# Reshaping a nanobody against tetratricopeptide repeat protein 9A

The nanobody covers a largely helical face of tetratricopeptide repeat protein 9A, where tyrosine rings and other hydrophobic side chains lie among positively charged lysines and arginines. All structures and binding effects described here are computed, not measured.

Target sequence: GLRPPAGDGERASRGASPAGAPNPGRLSEEQSKTVEAIEIDCYNSLAACLLQAELVNYERVKEYCLKVLKKEGENFKALYRSGVAFYHLGDYDKALYYLKEARTRQPTDTNVIRYIQLTEMKLSRCSQREKEAM

Starting nanobody: QVQLQESGGGLVQAGDSLRLSCTTSGSIFSFDDMGWFRQAPGEEREFGASIERNGRTFYADSVKGRFTISRDNAKNTVYLQMNSLKAEDTAVYYCAAIRFFRGGGGDVYFYWGQGTQVTVSS

The predicted pose of the binder on its target:
């Protein structure tokens, strides 16, 4: 294989860091963000895998999605899947909350729209006074 | 392709009863939820009643106690028994069927019928 040109040799610094080197606190913050991004991707993938099963453990889907939301509260996939999980667990108030949050991130997602409609159907939350006054 | 066929609509007097039926065909799968919506002239379509595969039911407040939904899975049919009908029940009644995609990660599909007219005269 070709060798790099001799003038390109990168010298590993063994002495004092050059001016402008990242301080240890900045490197730790970048490493922490990278680990957090990997954790978010892992929990989202676990939730997605659970949802592919013929019999879905919605309690665990909920748990993984809420872990994502604790770290990244506007994550669309976790908002949507939290809504799906709460719906199938029978908590329609929480399902609607998370589904509407997901809709603000992706207003045209067909499944979000359908789950909102389905959740409202199960809630029967129309104002009784408004219906009776008609 | 899935087809939903409503029947049983018509003209009745206030206080009467009516039974709607909706039969599904063209499906190689069973539906999870089935239900009825209604739309009065000039109004938005509103939820009436739904029933899950296991028989659990949900009703809009405006019809609770007067309407009863049931399903016969062997006949692929859902029924709406409407008692003590009122003029405000006048609407086109639409059958709906819902499928949660098994193995698909959360997708949901809705299927609608063409509607059947129910008119309640005073």

Numbering runs sequentially along each chain rather than by an antibody scheme. Of the binder's recognition loops, CDR1 supplies Asp33 and CDR2 supplies Glu52, each forming a salt bridge with target Lys122. Framework residues Phe37 and Phe47 rest on target Met121, while CDR3 stretches across target Leu51, Tyr80, Tyr87, His88 and the helix carrying Asn111, Arg114, Tyr115 and Leu118.

## 1. Glu52→Asp and Phe58→Arg

With Glu52→Asp and Phe58→Arg in CDR2, predicted affinity falls relative to the starting design.

The shorter Asp52 loses the salt bridge to target Lys122. Arg58 lies against that lysine, as phenylalanine did, and hydrogen-bonds to its backbone, but brings positive charge close to positive charge. Poorer electrostatics plausibly outweigh the new contacts from binder Asp33 and Ser50 to target Met121. The starting design stays.

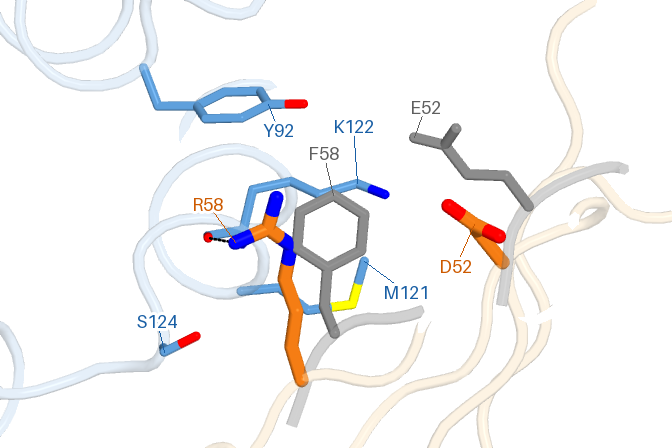
Glu52→Asp and Phe58→Arg near target Met121 and Lys122, with old side chains gray, new ones orange and target residues blue. The close-ups each come from a single predicted structure, whose polar contacts are dashed; the text follows the consensus of the predictions, so the two can differ.

## 2. Phe100→Trp and Gly104→Ser

Against the starting design, the CDR3 mutant carrying Phe100→Trp and Gly104→Ser is predicted to bind far more weakly.

Phe100 nestles among target Tyr87, His88, Tyr115 and Leu118, while Gly104 only grazes target Leu51 and Gln52. Tryptophan may be too large for that site, but the mutant cannot be placed reliably, so this is a guess. Neither substitution is kept.

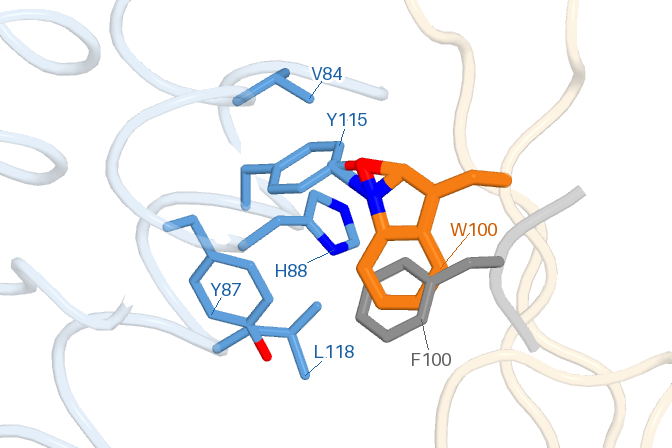
Phe100→Trp among target Tyr87, His88, Tyr115 and Leu118.

## 3. Gly104→Gln and Asp107→Ser

If CDR3 takes on Gly104→Gln and Asp107→Ser, engagement with the target is expected to improve.

Where glycine made only glancing contact, Gln104 forms a backbone hydrogen bond with target Arg81, and binder Arg102 now meets target Gln52. Ser107 gives up aspartate's hydrogen bond to target Asn111, so that bond appears dispensable. Either substitution could help the loop settle, and the pair becomes the best design so far.

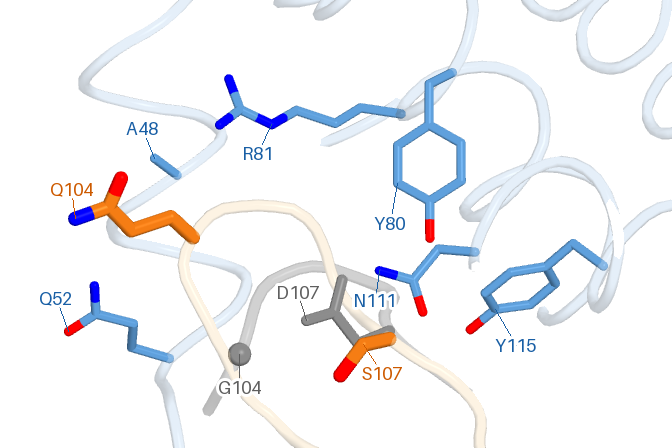
Gly104→Gln and Asp107→Ser near target Gln52, Arg81 and Asn111, with the old binder laid onto the new pose.

## 4. Phe100→Tyr and Tyr109→Trp

All told, the mutant with Phe100→Tyr and Tyr109→Trp in CDR3 is predicted to bind about as well as the best design so far.

Tyr100 keeps phenylalanine's neighbours and adds a hydrogen bond to target Tyr87. Trp109 leans on target Arg114, as tyrosine did. A new hydrogen bond may merely repay the cost of taking polar groups out of water. The mutant is not carried forward.

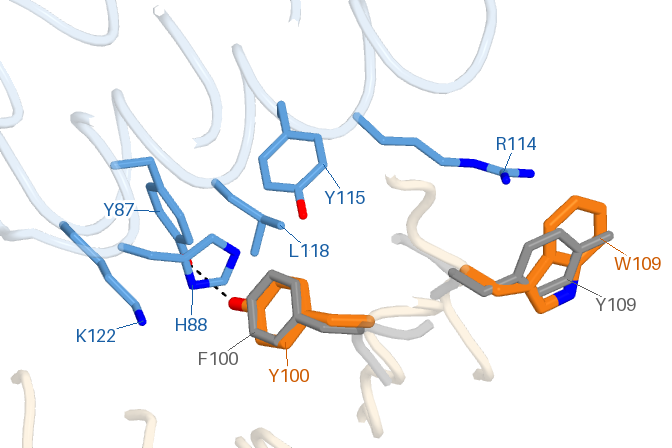
Phe100→Tyr and Tyr109→Trp beside target Tyr87, His88, Arg114 and Tyr115.

## 5. Gly105→Phe and Phe110→Pro

When Gly105→Phe and Phe110→Pro are introduced into CDR3, the modelled complex is much weaker.

Beforehand, Gly105 skims target Leu51, Tyr80, Arg81 and Val84, and Phe110 covers target Arg114 and Leu118. No dependable binding geometry emerges afterwards. Proline removes an aromatic ring and constrains the backbone, a plausible cause, though its effect cannot be separated from that of Phe105. Both are dropped.

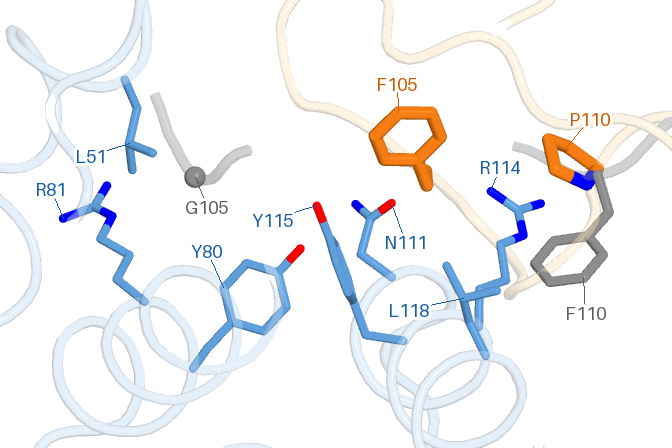
Gly105→Phe and Phe110→Pro laid onto the earlier pose, near target Tyr80, Arg114 and Leu118.

## 6. Gly106→Ser and Tyr109→Trp

Given Gly106→Ser and Tyr109→Trp in CDR3, the nanobody is predicted to bind more strongly.

Ser106 retains glycine's backbone hydrogen bond to target Tyr80 and also reaches target Val84. Trp109 takes over the contact with target Arg114, and binder Arg102 trades contact with target Gln52 for a hydrogen bond to the backbone of target Ala53. Serine may fill a small gap, although neither substitution is tested alone. This is now the best design so far.

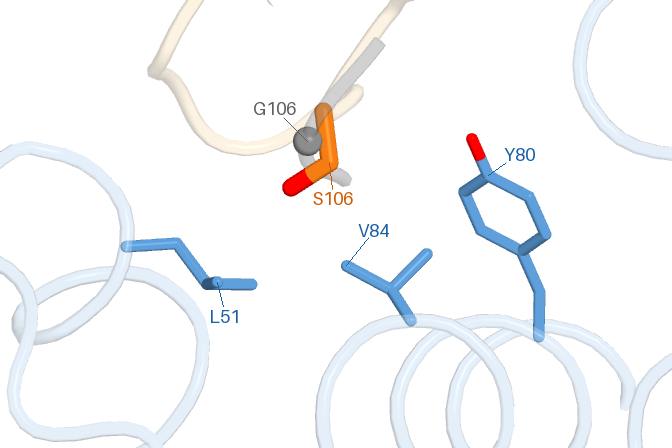
Gly106→Ser beside target Leu51, Tyr80 and Val84.

## 7. Gln104→His and Ser107→Asn

With Gln104→His and Ser107→Asn in CDR3, computed affinity drops sharply below that of the best design so far.

Gln104 sits against target Ala48 and makes its backbone hydrogen bond with target Arg81, whereas His104 hardly reaches the surface. Asn107 restores a hydrogen bond to target Asn111, yet that does not rescue the mutant. The rigid histidine ring may fit less well than flexible glutamine. Gln104 and Ser107 stay.

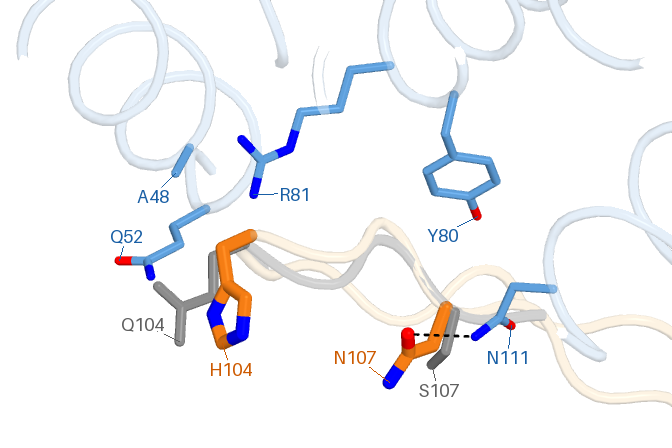
Gln104→His and Ser107→Asn near target Ala48, Arg81 and Asn111.

## 8. Arg56→Lys and Val108→Lys

Compared with the best design so far, the mutant with Arg56→Lys in CDR2 and Val108→Lys in CDR3 is predicted to bind far more weakly.

Arg56 only brushes target Tyr92 and Cys126. Val108 is closely engaged, lying against target Arg114 and Tyr115 while its backbone hydrogen-bonds to target Asn111 and Arg114. The mutant's placement is uncertain, but Lys108 would presumably be repelled by that arginine. Neither substitution is retained.

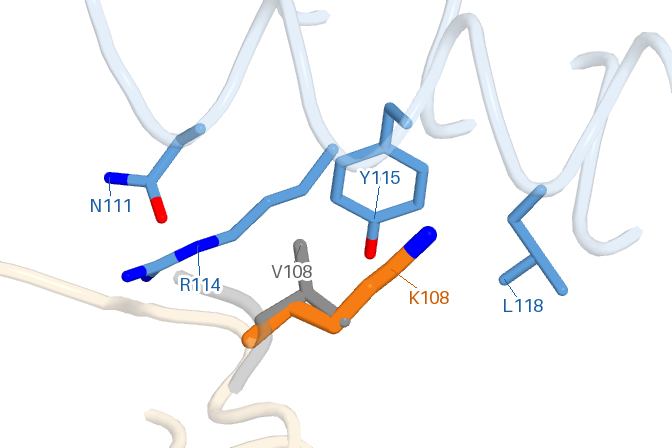
Val108→Lys laid onto the earlier pose, beside target Asn111, Arg114 and Tyr115.

## 9. Asp33→Phe and Val108→Met

If the binder takes on Asp33→Phe in CDR1 and Val108→Met in CDR3, its engagement is expected to be severely impaired.

Phenylalanine cannot replace aspartate's salt bridge to target Lys122, and the longer methionine may crowd valine's seat on target Arg114 and Tyr115. Without a trustworthy model of the complex, both explanations remain open. The mutant is discarded.

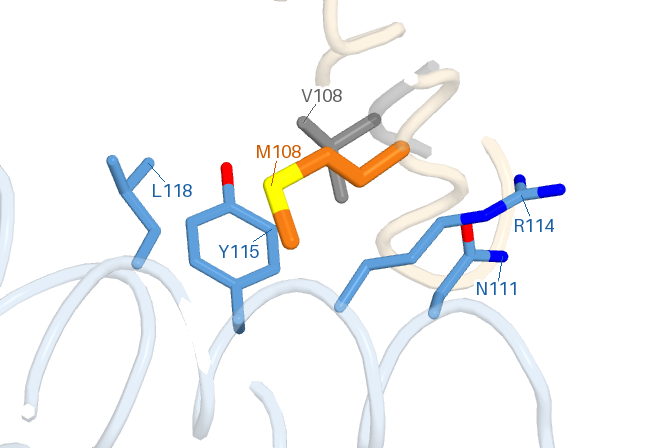
Val108→Met laid onto the earlier pose, near target Arg114, Tyr115 and Leu118.

## 10. Gly105→Ala and Ser106→Asp

Taken together, Gly105→Ala and Ser106→Asp in CDR3 make predicted binding much weaker.

Ala105 gains a backbone hydrogen bond to target Tyr80. Asp106 keeps serine's backbone bond to that tyrosine but touches target Leu51 instead of Val84. These contacts do not explain so large a loss, though placing a carboxylate among hydrophobic side chains may be costly. The best design so far is unchanged.

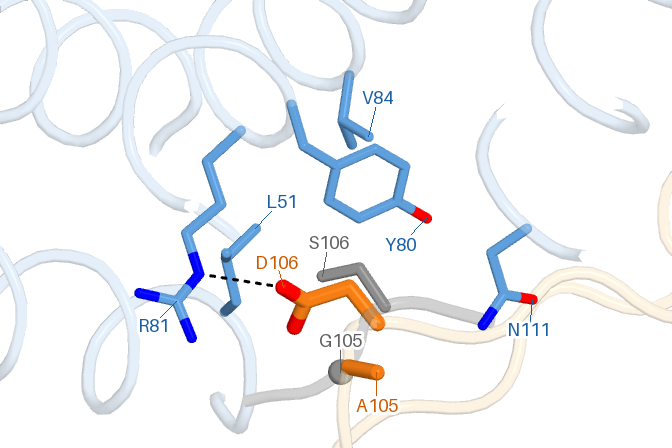
Gly105→Ala and Ser106→Asp near target Leu51, Tyr80 and Val84.

## 11. Asp33→Trp and Trp109→Asp

When Asp33→Trp enters CDR1 and Trp109→Asp enters CDR3, the computed complex is far weaker.

The exchange removes an acid from beside target Lys122 and a broad ring from target Arg114. Asp109 could in principle pair with that arginine, but no convincing arrangement is found. As in mutant 9, losing Asp33 accompanies a large decline, which suggests, without proving, that its salt bridge matters. Neither substitution survives.

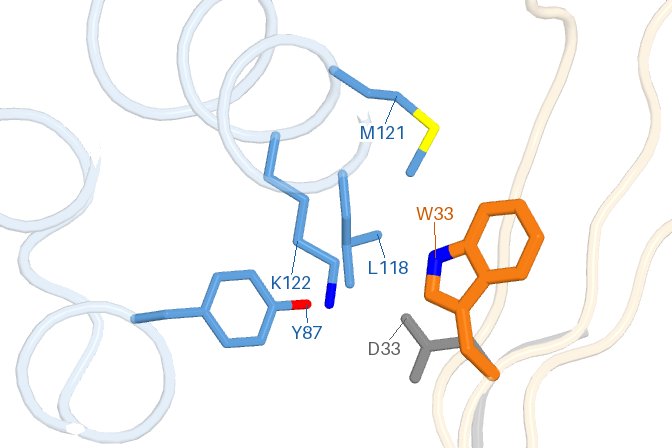
Asp33→Trp laid onto the earlier pose, near target Leu118, Met121 and Lys122.

## 12. Ile98→Leu and Phe100→Tyr

Carrying Ile98→Leu and Phe100→Tyr in CDR3, the nanobody is expected to bind much less strongly.

Leu98 meets target Leu118 as isoleucine did, and Tyr100 again adds a hydrogen bond to target Tyr87. Elsewhere, binder Ser50 gains a hydrogen bond to target Arg125, while binder Phe58 and Ser106 lose their contacts with target Lys122 and Val84, respectively. Tyr100 appeared in the neutral mutant 4, so suspicion falls on leucine's different branching, but the local contacts offer no clear cause. Both are set aside.

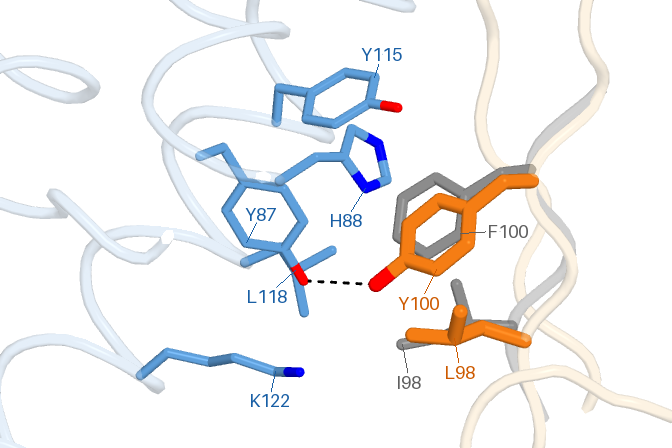
Ile98→Leu and Phe100→Tyr among target Tyr87, His88, Tyr115 and Leu118.

## 13. Phe58→Tyr and Gly105→Met

With Phe58→Tyr in CDR2 and Gly105→Met in CDR3, predicted affinity rises.

Tyr58 keeps the contact with target Lys122 and extends to target Arg125. Where glycine offered little, Met105 lies across target Phe76, Lys77 and Tyr80 and makes a backbone hydrogen bond to that tyrosine. Its flexible, nonpolar chain seems suited to these rings and the lysine's hydrocarbon stem. Binder Ser106 loses touch with target Val84, but the added contacts at either position may compensate. The mutant becomes the best design so far.

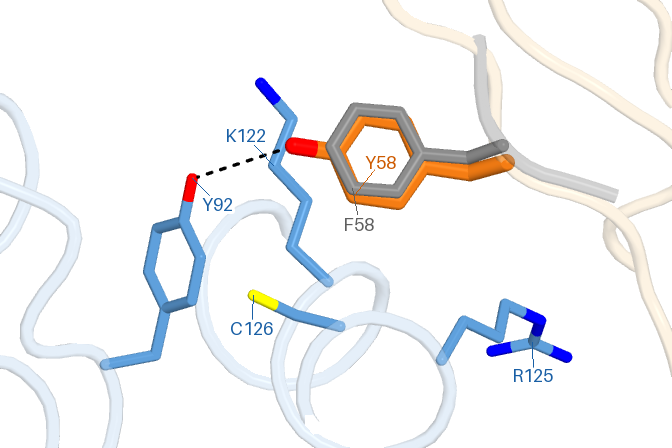
Phe58→Tyr beside target Tyr92, Lys122 and Arg125.

## 14. Arg56→Lys and Tyr59→His

The CDR2 mutant with Arg56→Lys and Tyr59→His is predicted to bind about the same as the best design so far.

Arg56 sits near the like-charged target Arg129, and Tyr59 makes a backbone hydrogen bond to target Arg125. Neither replacement keeps a stable contact. Relieved repulsion may offset the lost bond, or both may matter little. The substitutions are not adopted.

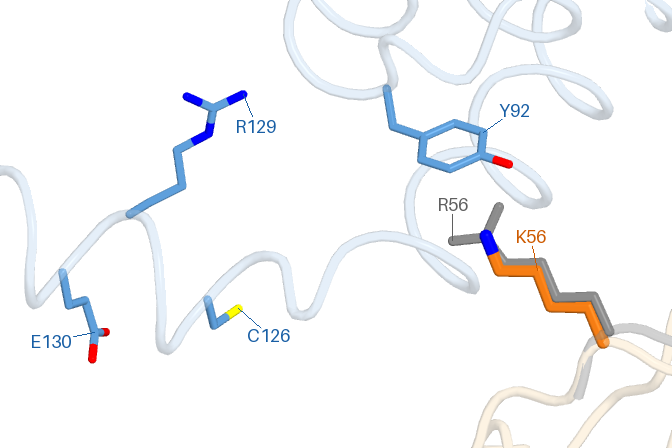
Arg56→Lys near target Tyr92, Cys126 and Arg129.

## 15. Phe100→Leu and Arg102→Tyr

If CDR3 takes on Phe100→Leu and Arg102→Tyr, predicted engagement is greatly impaired.

Leu100 still touches target Tyr115 but loses Tyr87, His88 and Leu118. Arg102 hydrogen-bonds to the backbone of target Gln52 and Ala53 and rests against Glu54, whereas Tyr102 moves to target His88. The loop probably suffers from an underfilled aromatic site, the loss of a polar anchor, or both. Phe100 and Arg102 remain.

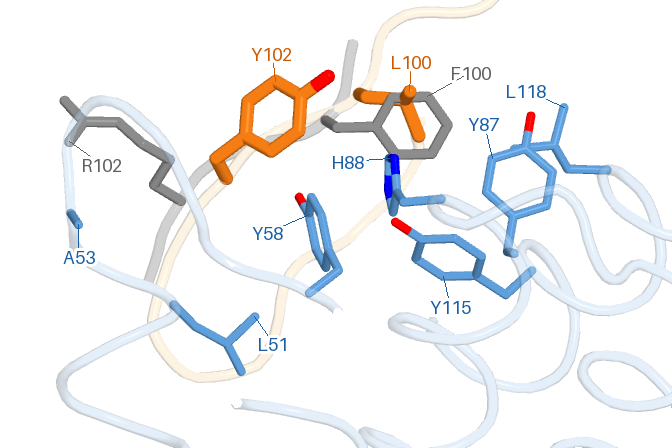
Phe100→Leu and Arg102→Tyr near target Ala53, Tyr87, His88 and Tyr115.

## 16. Arg56→Lys and Tyr58→Asn

Once Arg56→Lys and Tyr58→Asn are made in CDR2, the nanobody is expected to bind far less strongly.

Lys56 again sheds the close approach to target Arg129. The small Asn58 touches target Arg125 but no longer covers Lys122, and binder Asp33 loses its salt bridge to that lysine. Because Lys56 was tolerated in mutant 14, losing the ring at 58 is the likelier cause. Neither substitution is kept.

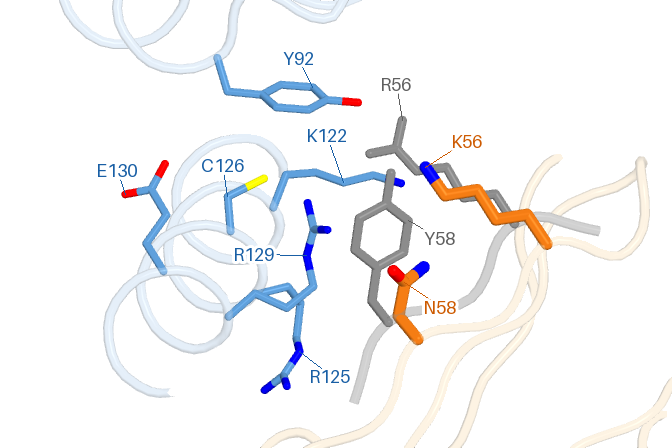
Arg56→Lys and Tyr58→Asn near target Lys122, Arg125 and Arg129.

## What this target wants from a binder

The best design overall is mutant 13, predicted to bind far better than the start. It carries Phe58→Tyr, Gly104→Gln, Gly105→Met, Gly106→Ser, Asp107→Ser and Tyr109→Trp, and its interface is modelled with confidence.

Final nanobody: QVQLQESGGGLVQAGDSLRLSCTTSGSIFSFDDMGWFRQAPGEEREFGASIERNGRTYYADSVKGRFTISRDNAKNTVYLQMNSLKAEDTAVYYCAAIRFFRGQMSSVWFYWGQGTQVTVSS

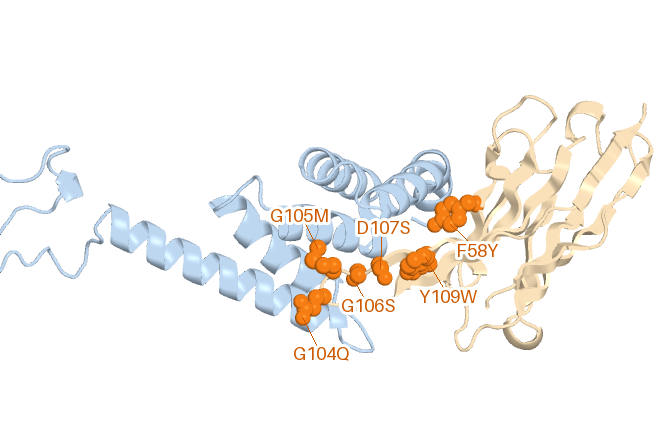
The whole final complex, with the target pale blue, the binder pale orange and side chains that differ from the start as orange spheres.

Substitutions always come in pairs here, so preferences at single positions are inferences. Around target Lys122, the predictions favor the binder's acidic Asp33 and Glu52 and an aromatic ring at 58, with framework Phe37 and Phe47 covering target Met121. Across target Tyr87, Arg114, Tyr115 and Leu118, they favor hydrophobic and aromatic binder residues: Ile98, Phe100, Val108, Trp109 and Phe110. In the middle of CDR3, they favor Arg102 and Gln104 as polar anchors, flexible Met105 against target Phe76 and Tyr80, and small, uncharged serines at 106 and 107.

The predictions argue against replacing Asp33 with a bulky ring, removing the rings at 58, 100, 109 or 110, enlarging 100 to tryptophan, or placing positive charge at 58 or 108 or an acid at 106. Even a conservative substitution at 98 deserves caution. Overall, they favor broader contact that preserves the existing charge pairs, and an added hydrogen bond is no guarantee of improvement.